# A minibinder against a mycobacterial FHA protein

The starting design was an 87-residue minibinder that laid its β-strands against the loops of a pSer/pThr/pTyr-binding forkhead-associated (FHA) protein from Mycobacteriales. All structures and binding outcomes here are computer predictions, not measurements.

Target sequence: MANITADRELFDRMRAREGPDAERVEFPSFYPERRIPLDGNDFLIGKHSASQGLLPEIDLGTAPVDIGVSRSHARLHIDGDTVTVTDLGSTNGTSLNGSDDVIEPETAIPLRSGDRIHVGGWTTITVTRESA

Starting binder sequence: GMVLKRVEPPVNGISMFKFEYIDPKDGELYAAFVYVKKEGNRIKVLAIFIQDLDAPGYPTKQVPDDEKDKVYAENPVMRETIERYLQ

Predicted structure:
Amino acid sequence: MANITADRELFDRMRAREGPDAERVEFPSFYPERRIPLDGNDFLIGKHSASQGLLPEIDLGTAPVDIGVSRSHARLHIDGDTVTVTDLGSTNGTSLNGSDDVIEPETAIPLRSGDRIHVGGWTTITVTRESA
Amino acid sequence: GMVLKRVEPPVNGISMFKFEYIDPKDGELYAAFVYVKKEGNRIKVLAIFIQDLDAPGYPTKQVPDDEKDKVYAENPVMRETIERYLQ
């Protein structure tokens, strides 16, 4: 399962960094939690683009939109019990579990159940293993 | 006309429906993101967002809260599709 939330703590940290997009990102007044089943092997984290043929399995182009998220931002890969996240060269990077540091681009990082993936200005994706 | 493209299953009772349509006024492709909650036998519209899929950056506006119920009521494809799905 992937749960997507608007994360106020992330937003506040990103504003404190004062990065190039910090003043343009606004925290959404309405963003109900989303739940996306991880029932395949590869999940693109990004934004839908019909002109570029992009149909992300974890589509962060669904309104309201986090403008700090890249169209091809990151990828989850699931192989049996192994889950990894790879940043795909995103503009604003990908970080994990409240870290102030972004992960190295194009590098598969193993995740554990409950790990949190931070993208954009306020978006957090929590990956959990669901037992039958 | 208007076509259902995506449904996200309910979380805390809130479902999201994505419709796509071409607006005859400008010929551009739009997405409507409709958030609803089923309360008993009734469907409450929580929010509607409109995204222009033919403009750079996919500009997105929220339908004002005082207009969302009218937009929903005046769109029979959207309303009937959501009602049938949530039966």
């Amino acid at each position: 399962m992937a749960n997507i939330t608007a994360d106020r703590e992330l937003f506040d940290r990103m504003r404190a960094r004062e990065g190039p997009d910090a003043e343009r990102v606004e925290f959404p007044s309405f963003y109900p939690e989303r739940r996306i089943p991880l029932d395949g092997n590869d999940f693109l984290i990004g934004k839908h683009s019909a002109s570029q043929g992009l149909l992300p399995e974890i589509d962060l182009g669904t309104a309201p939109v986090d403008i700090g998220v890249s169209r091809s931002h990151a990828r989850l890969h699931i192989d049996g019990d192994t889950v990894t996240v790879t940043d795909l060269g995103s503009t604003n990077g990908t970080s994990l579990n409240g870290s102030d540091d972004v992960i190295e681009p194009e590098t598969a990082i193993p995740l554990r159940s409950g790990d949190r993936i931070h993208v954009g200005g306020w978006t957090t994706i929590t990956v959990t293993r669901e037992s039958a | 006309g208007m076509v259902l493209k995506r449904v996200e299953p309910p979380v805390n009772g809130i479902s999201m429906f994505k419709f796509e349509y071409i607006d005859p006024k400008d010929g551009e492709l739009y997405a409507a993101f409709v958030y609803v909650k089923k309360e008993g036998n009734r469907i409450k519209v929580l929010a509607i967002f409109i995204q222009d899929l033919d403009a750079p950056g996919y500009p997105t506006k929220q339908v004002p809260d005082d207009e969302k119920d009218k937009v929903y009521a005046e769109n029979p494809v959207m309303r009937e599709t959501i009602e049938r799905y949530l039966q």

Binder Tyr35, Leu46, Ala47 and Phe49 gathered around target Phe30, while binder Met16, Phe33, Phe49 and Gln51 met the target's Gly61–Pro64 loop. On one flank, binder Glu8, Val11 and Ile14 lay along target Pro32–Arg35. On the other, binder Tyr58 rested against target His48–Ala50.

## The central sheet

The first candidate carried Lys18Glu and Phe33Tyr, and it was predicted to bind more strongly than the start. Tyr33 kept the ring's packing on target Thr62 and Ala63, while position 18 went from grazing target His48 to grazing Thr62. These contacts offered little explanation. The pair became part of the running best.

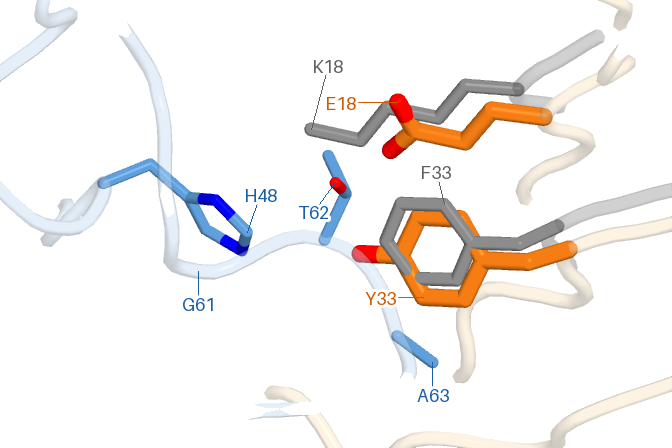
Phe33Tyr and Lys18Glu near target His48, Thr62 and Ala63, with old side chains in gray, new ones in orange and target residues in blue. Throughout, dashed lines are the polar contacts of just the one model drawn; the text goes by what most predictions agree on, which may be fewer bonds.

Ile14Val with Phe49Asn would, on this prediction, make binding much weaker. The model could not place the binder reliably. Ile14 had covered target Pro32, and Phe49 had spanned target Phe30, Ala63 and Pro64, so the smaller side chains may have left too little nonpolar surface. Both were dropped.

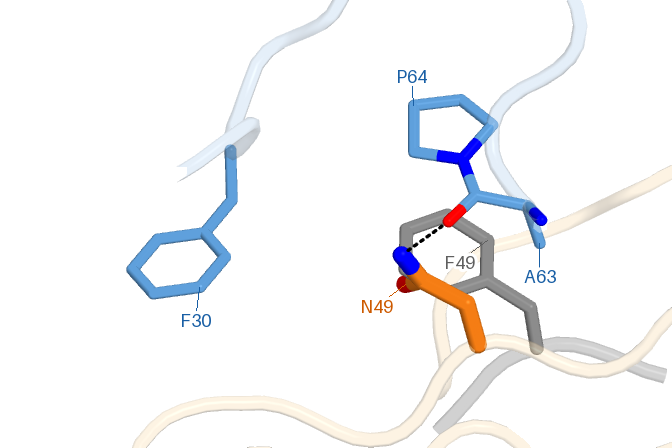
Phe49Asn beside target Phe30, Ala63 and Pro64.

In this binder, Gln51Met with Thr60Trp boosted predicted binding. Position 51 traded hydrogen bonds to target His48 and the Gly61 backbone for packing on Ala63. Where Thr60 had only brushed the target, tryptophan lay across Ala63, Pro64 and Val65. Broader coverage of this nonpolar loop plausibly helped, and both replacements were kept.

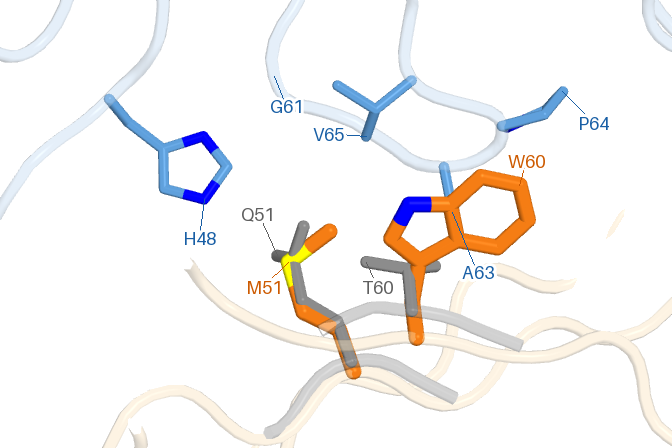
Gln51Met and Thr60Trp near target His48, Gly61, Ala63, Pro64 and Val65.

Ile14Val, Met16Lys, Tyr35Trp and Phe49Asn came next: predicted to be looser than the running best, which stood. Val14 still reached target Pro32, but Lys16 brought a positive charge near target Arg34 while hydrogen-bonding to Thr62. Trp35 gained target Pro64 and lost the hydrogen bond to the Ala63 backbone. Asn49 bonded to that backbone instead but gave up Phe30 and Pro64. Charge repulsion and lost packing may both have contributed.

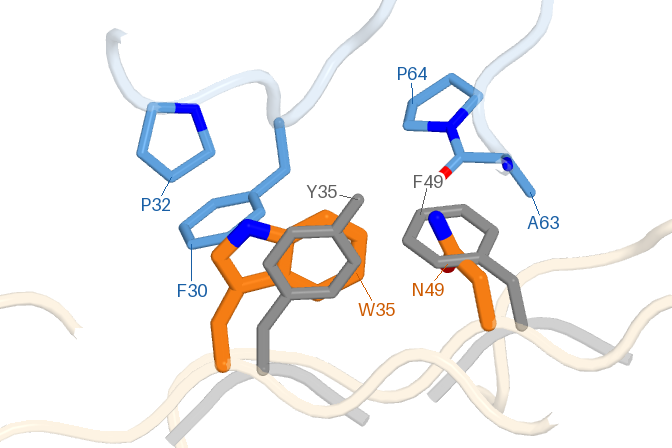
Tyr35Trp and Phe49Asn against target Phe30, Pro32, Ala63 and Pro64.

## The charged edge and the Phe30 patch

The variant with Arg6His, Glu8Met, Glu18Ala and Gln62Phe was expected to bind far less strongly and was set aside. No dependable complex emerged. In the running best, binder Arg6 and Glu8 had formed salt bridges with target Asp59 and Arg34, respectively, while binder Glu18 and Gln62 made only glancing contact. Removing the paired charges was a likely cause.

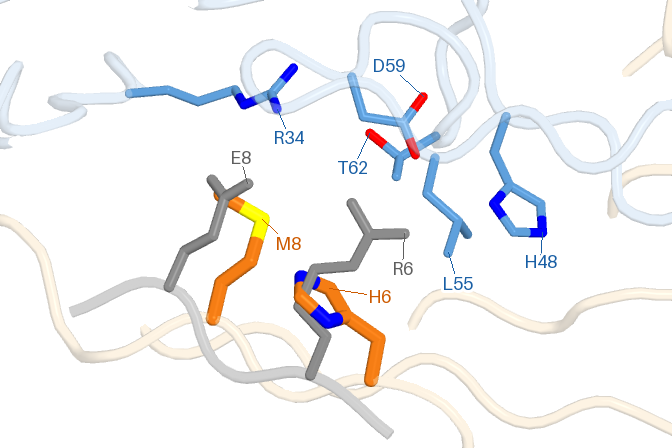
Arg6His and Glu8Met near target Arg34, His48 and Asp59.

On this prediction, Leu46Ile with Ala47Phe would weaken binding greatly. Both original residues had packed on target Phe30, and the new pair left the binding mode uncertain. A β-branched side chain and a large ring may have crowded a close fit. Neither was retained.

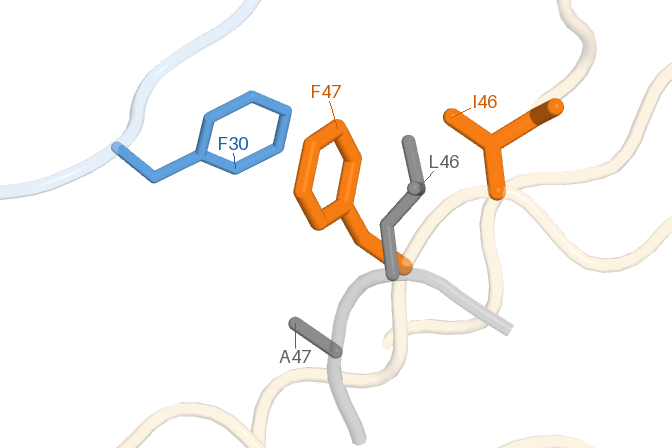
Ala47Phe and Leu46Ile beside target Phe30.

## The periphery

Pro9Glu with Glu28Lys improved predicted binding and entered the running best. Neither position touched the target steadily before or after, so the contacts did not explain the gain.

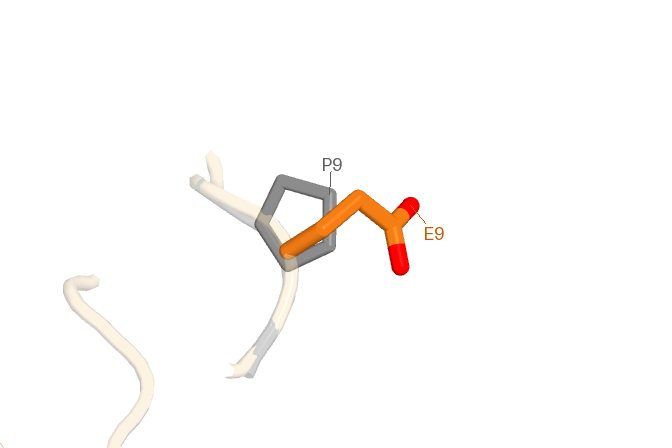
Pro9Glu, with no target residue close enough to draw.

Asn12Gly, Arg42Glu, Gly57Glu and Lys61Tyr together gave a complex modelled as tighter than the running best, and they were carried forward. Position 12 lost a faint contact with target Glu33, Glu57 just reached target Arg71, and positions 42 and 61 stayed clear. Elsewhere, binder Arg6 gained a hydrogen bond to target His48, and binder Pro10 settled on target Pro32. Binder Val11 left target Arg34 but made a backbone-to-backbone hydrogen bond with Glu33. Glycine's flexibility may have let this loop seat better, though no replacement was tested alone.

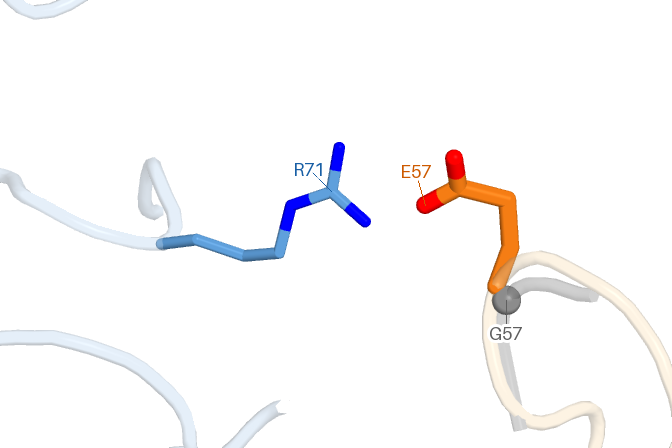
Gly57Glu near target Arg71.

## The aromatic face and its flanks

The Arg6Ala, Ala47Leu, Phe49Trp and Tyr58Phe variant was predicted to bind much less strongly and was discarded. Its placement on the target was unresolved. The replacements removed the side chain that bonded to target His48 and Asp59, added bulk against target Phe30, and deleted the hydroxyl that likely held the target's Ala50 backbone. Any of these could have mattered.

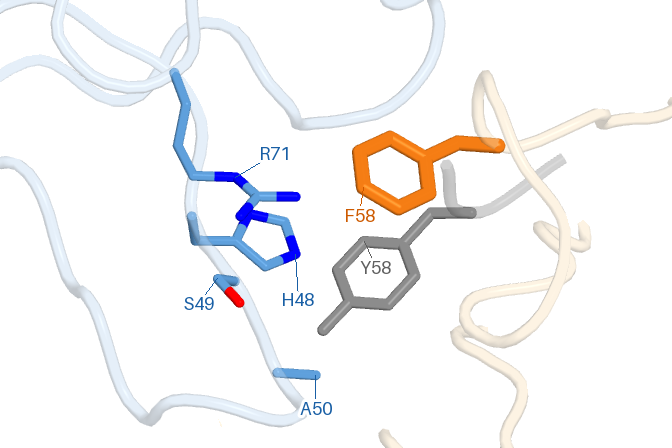
Tyr58Phe near target His48, Ser49, Ala50 and Arg71.

Glu18Asp, Tyr33Val, Leu46Phe and Phe49Met would make binding far weaker, by this prediction, and were not kept. Asp18 stayed marginal, and Phe46 still met target Phe30. However, Val33 lost target Ala63 and Met49 lost Phe30, while binder Tyr58 slipped from target Ser49 and Ala50. Despite some new contacts elsewhere, the rings at 33 and 49 seemed to fit this surface better than their substitutes.

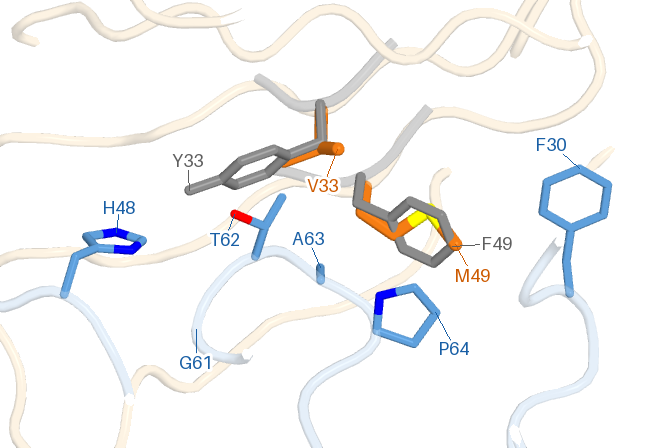
Phe49Met and Tyr33Val near target Phe30, Thr62, Ala63 and Pro64.

In this binder, Val11Leu, Glu18Lys, Glu57Lys and Tyr58His reduced predicted binding, leaving the running best unchanged. Leu11 preserved valine's contacts with target Glu33 and Arg35, and position 18 still grazed target His48. Lys57 lost the light touch on target Arg71, and His58 no longer held the His48–Ala50 segment. Binder Arg6 also lost its bond to His48 and sat near the like-charged target Arg34. Release of this flank may explain the decline.

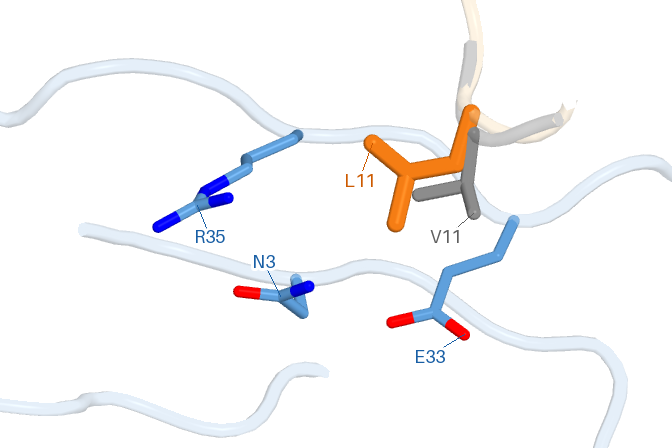
Val11Leu beside target Glu33 and Arg35.

Arg6Lys with Tyr35Ile was computed to be far looser than the running best and was dropped. No trustworthy bound structure resulted. Lysine kept the charge but lacked arginine's forked head for engaging target His48 and Asp59. Isoleucine offered neither a ring for target Phe30 and Pro32 nor a hydroxyl for the Ala63 backbone. Either loss could have been responsible.

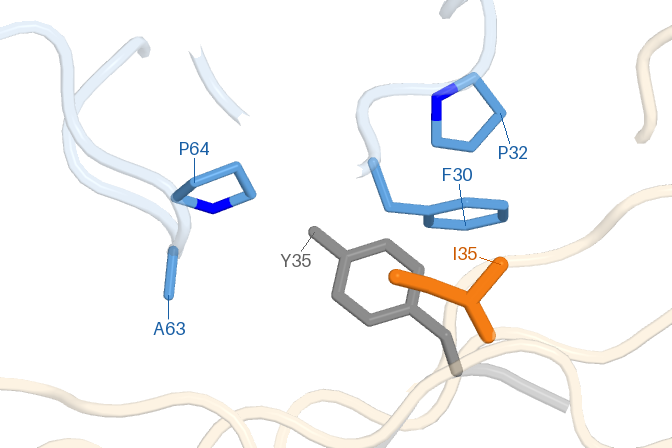
Tyr35Ile near target Phe30, Pro32, Ala63 and Pro64.

## Outside the contact surface

The Ile22Val and Glu80Lys variant was expected to bind about as strongly as the running best. Neither the strand position nor the helix position had lasting target contact in either form, consistent with the neutral result. The pair was not adopted.

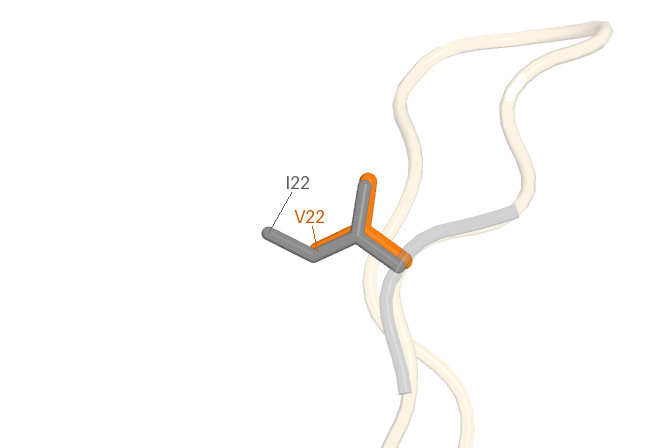
Ile22Val, with no target residue within drawing range.

## Around target His48 and the Thr62–Val65 loop

On this prediction, Tyr33Met with Glu57Met would make binding much weaker, so neither was kept. Met33 still packed on target Thr62 and Ala63, and Met57 lost only a marginal contact with target Arg71. The flat ring or the negative charge may have mattered, but the contacts did not account for so large a drop.

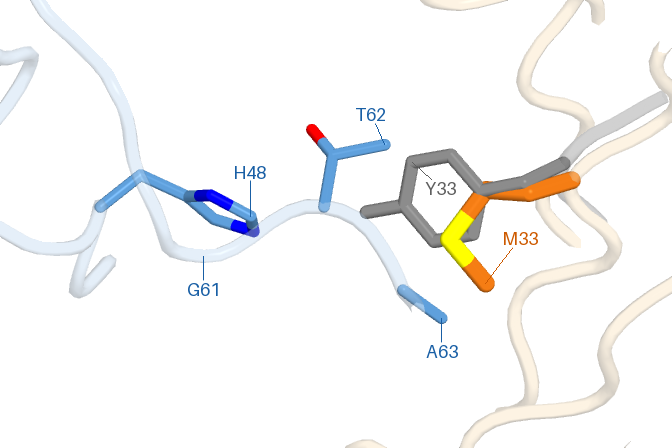
Tyr33Met near target His48, Gly61, Thr62 and Ala63.

Ala47Glu with Tyr58Trp sharply reduced predicted binding and was set aside. Glu47 placed a charge against the nonpolar ring of target Phe30, presumably at a cost in lost hydration. Trp58 retained target His48 but lost Ser49 and the Ala50 backbone bond, and binder Arg6 stopped bonding to His48.

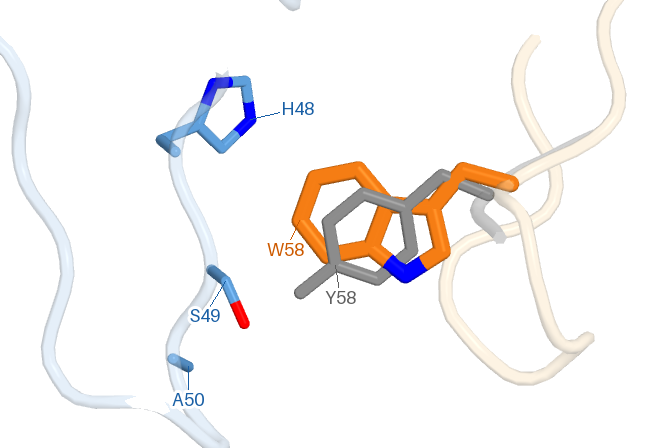
Tyr58Trp beside target His48, Ser49 and Ala50.

Glu8Trp and Tyr58Gly followed: predicted to be much looser than the running best, and not retained. Trp8 replaced the salt bridge to target Arg34 with packing on Arg34 and Thr62. Gly58 had no side chain to hold target His48–Ala50, and binder Arg6 again lost its His48 bond. The new packing apparently could not offset these losses.

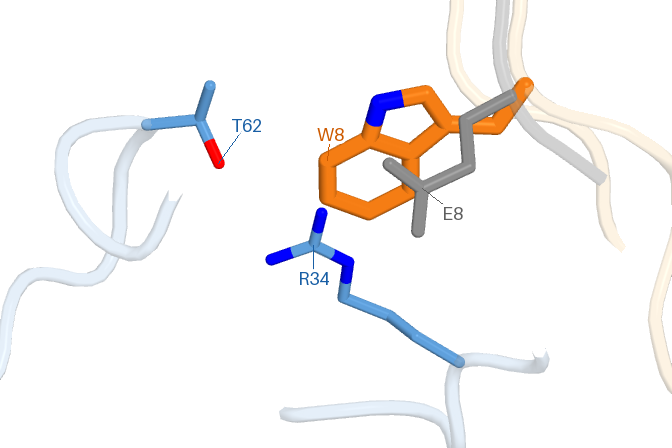
Glu8Trp near target Arg34 and Thr62.

The Tyr35Phe and Tyr58Phe variant was predicted to bind far less strongly and was dropped. Only the hydroxyls had been removed. Phe35 still packed on target Phe30 and Pro32 but lost the Ala63 backbone bond, while Phe58 lost Ser49 and the Ala50 bond and merely skimmed His48. This suggested that at least one hydroxyl was an important anchor.

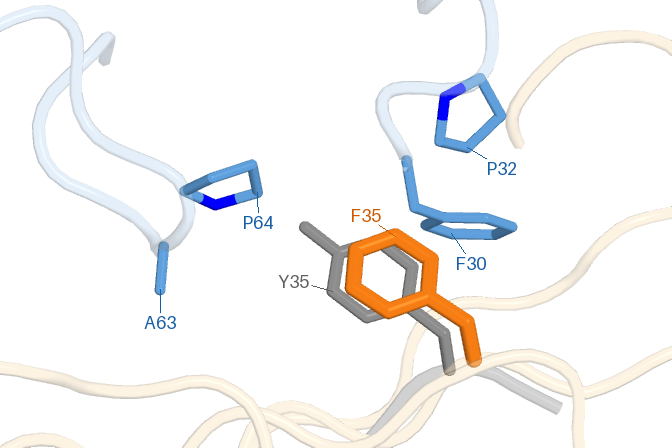
Tyr35Phe near target Phe30, Pro32, Ala63 and Pro64.

Asp54Ser with Trp60His would make binding weaker, on this prediction, and the running best stood. Position 54 remained away from the target. His60 kept contact with target Ala63, Pro64 and Val65 and added a hydrogen bond to the Val65 backbone. Its smaller, more polar ring may nonetheless have covered the loop less well.

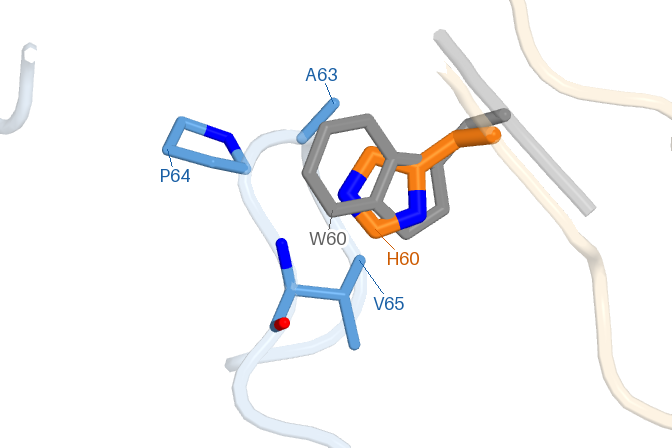
Trp60His against target Ala63, Pro64 and Val65.

## The interface as a whole

The best design overall was the eighth candidate, predicted to bind far more strongly than the start and modelled with a confident interface. It carried Pro9Glu, Asn12Gly, Lys18Glu, Glu28Lys, Phe33Tyr, Arg42Glu, Gln51Met, Gly57Glu, Thr60Trp and Lys61Tyr.

Final binder sequence: GMVLKRVEEPVGGISMFEFEYIDPKDGKLYAAYVYVKKEGNEIKVLAIFIMDLDAPEYPWYQVPDDEKDKVYAENPVMRETIERYLQ

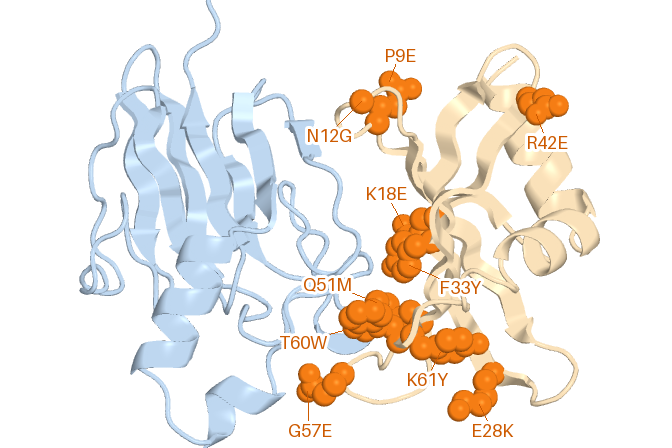
The final complex, with the target in pale blue, the binder in pale orange and side chains that differ from the start as orange spheres.

Because replacements always came in groups, preferences at single positions remained inferences. The predictions favored a nonpolar, largely aromatic center: binder Tyr35 and Phe49, with Leu46 and a small Ala47, around target Phe30, and binder Tyr33 and Trp60 along target Thr62–Val65. Tyrosine suited binder positions 35 and 58, combining packing with hydrogen bonds to the backbones of target Ala63 and Ala50.

At the edge, they favored binder Arg6 for target His48 and Asp59, binder Glu8 for target Arg34, and nonpolar Pro10, Val11 and Ile14 along target Pro32–Arg35. They disfavored bulk or charge at binder position 47, positive charge near target Arg34, loss of the rings at binder positions 33 and 49, and giving up the tyrosines at 35 and 58.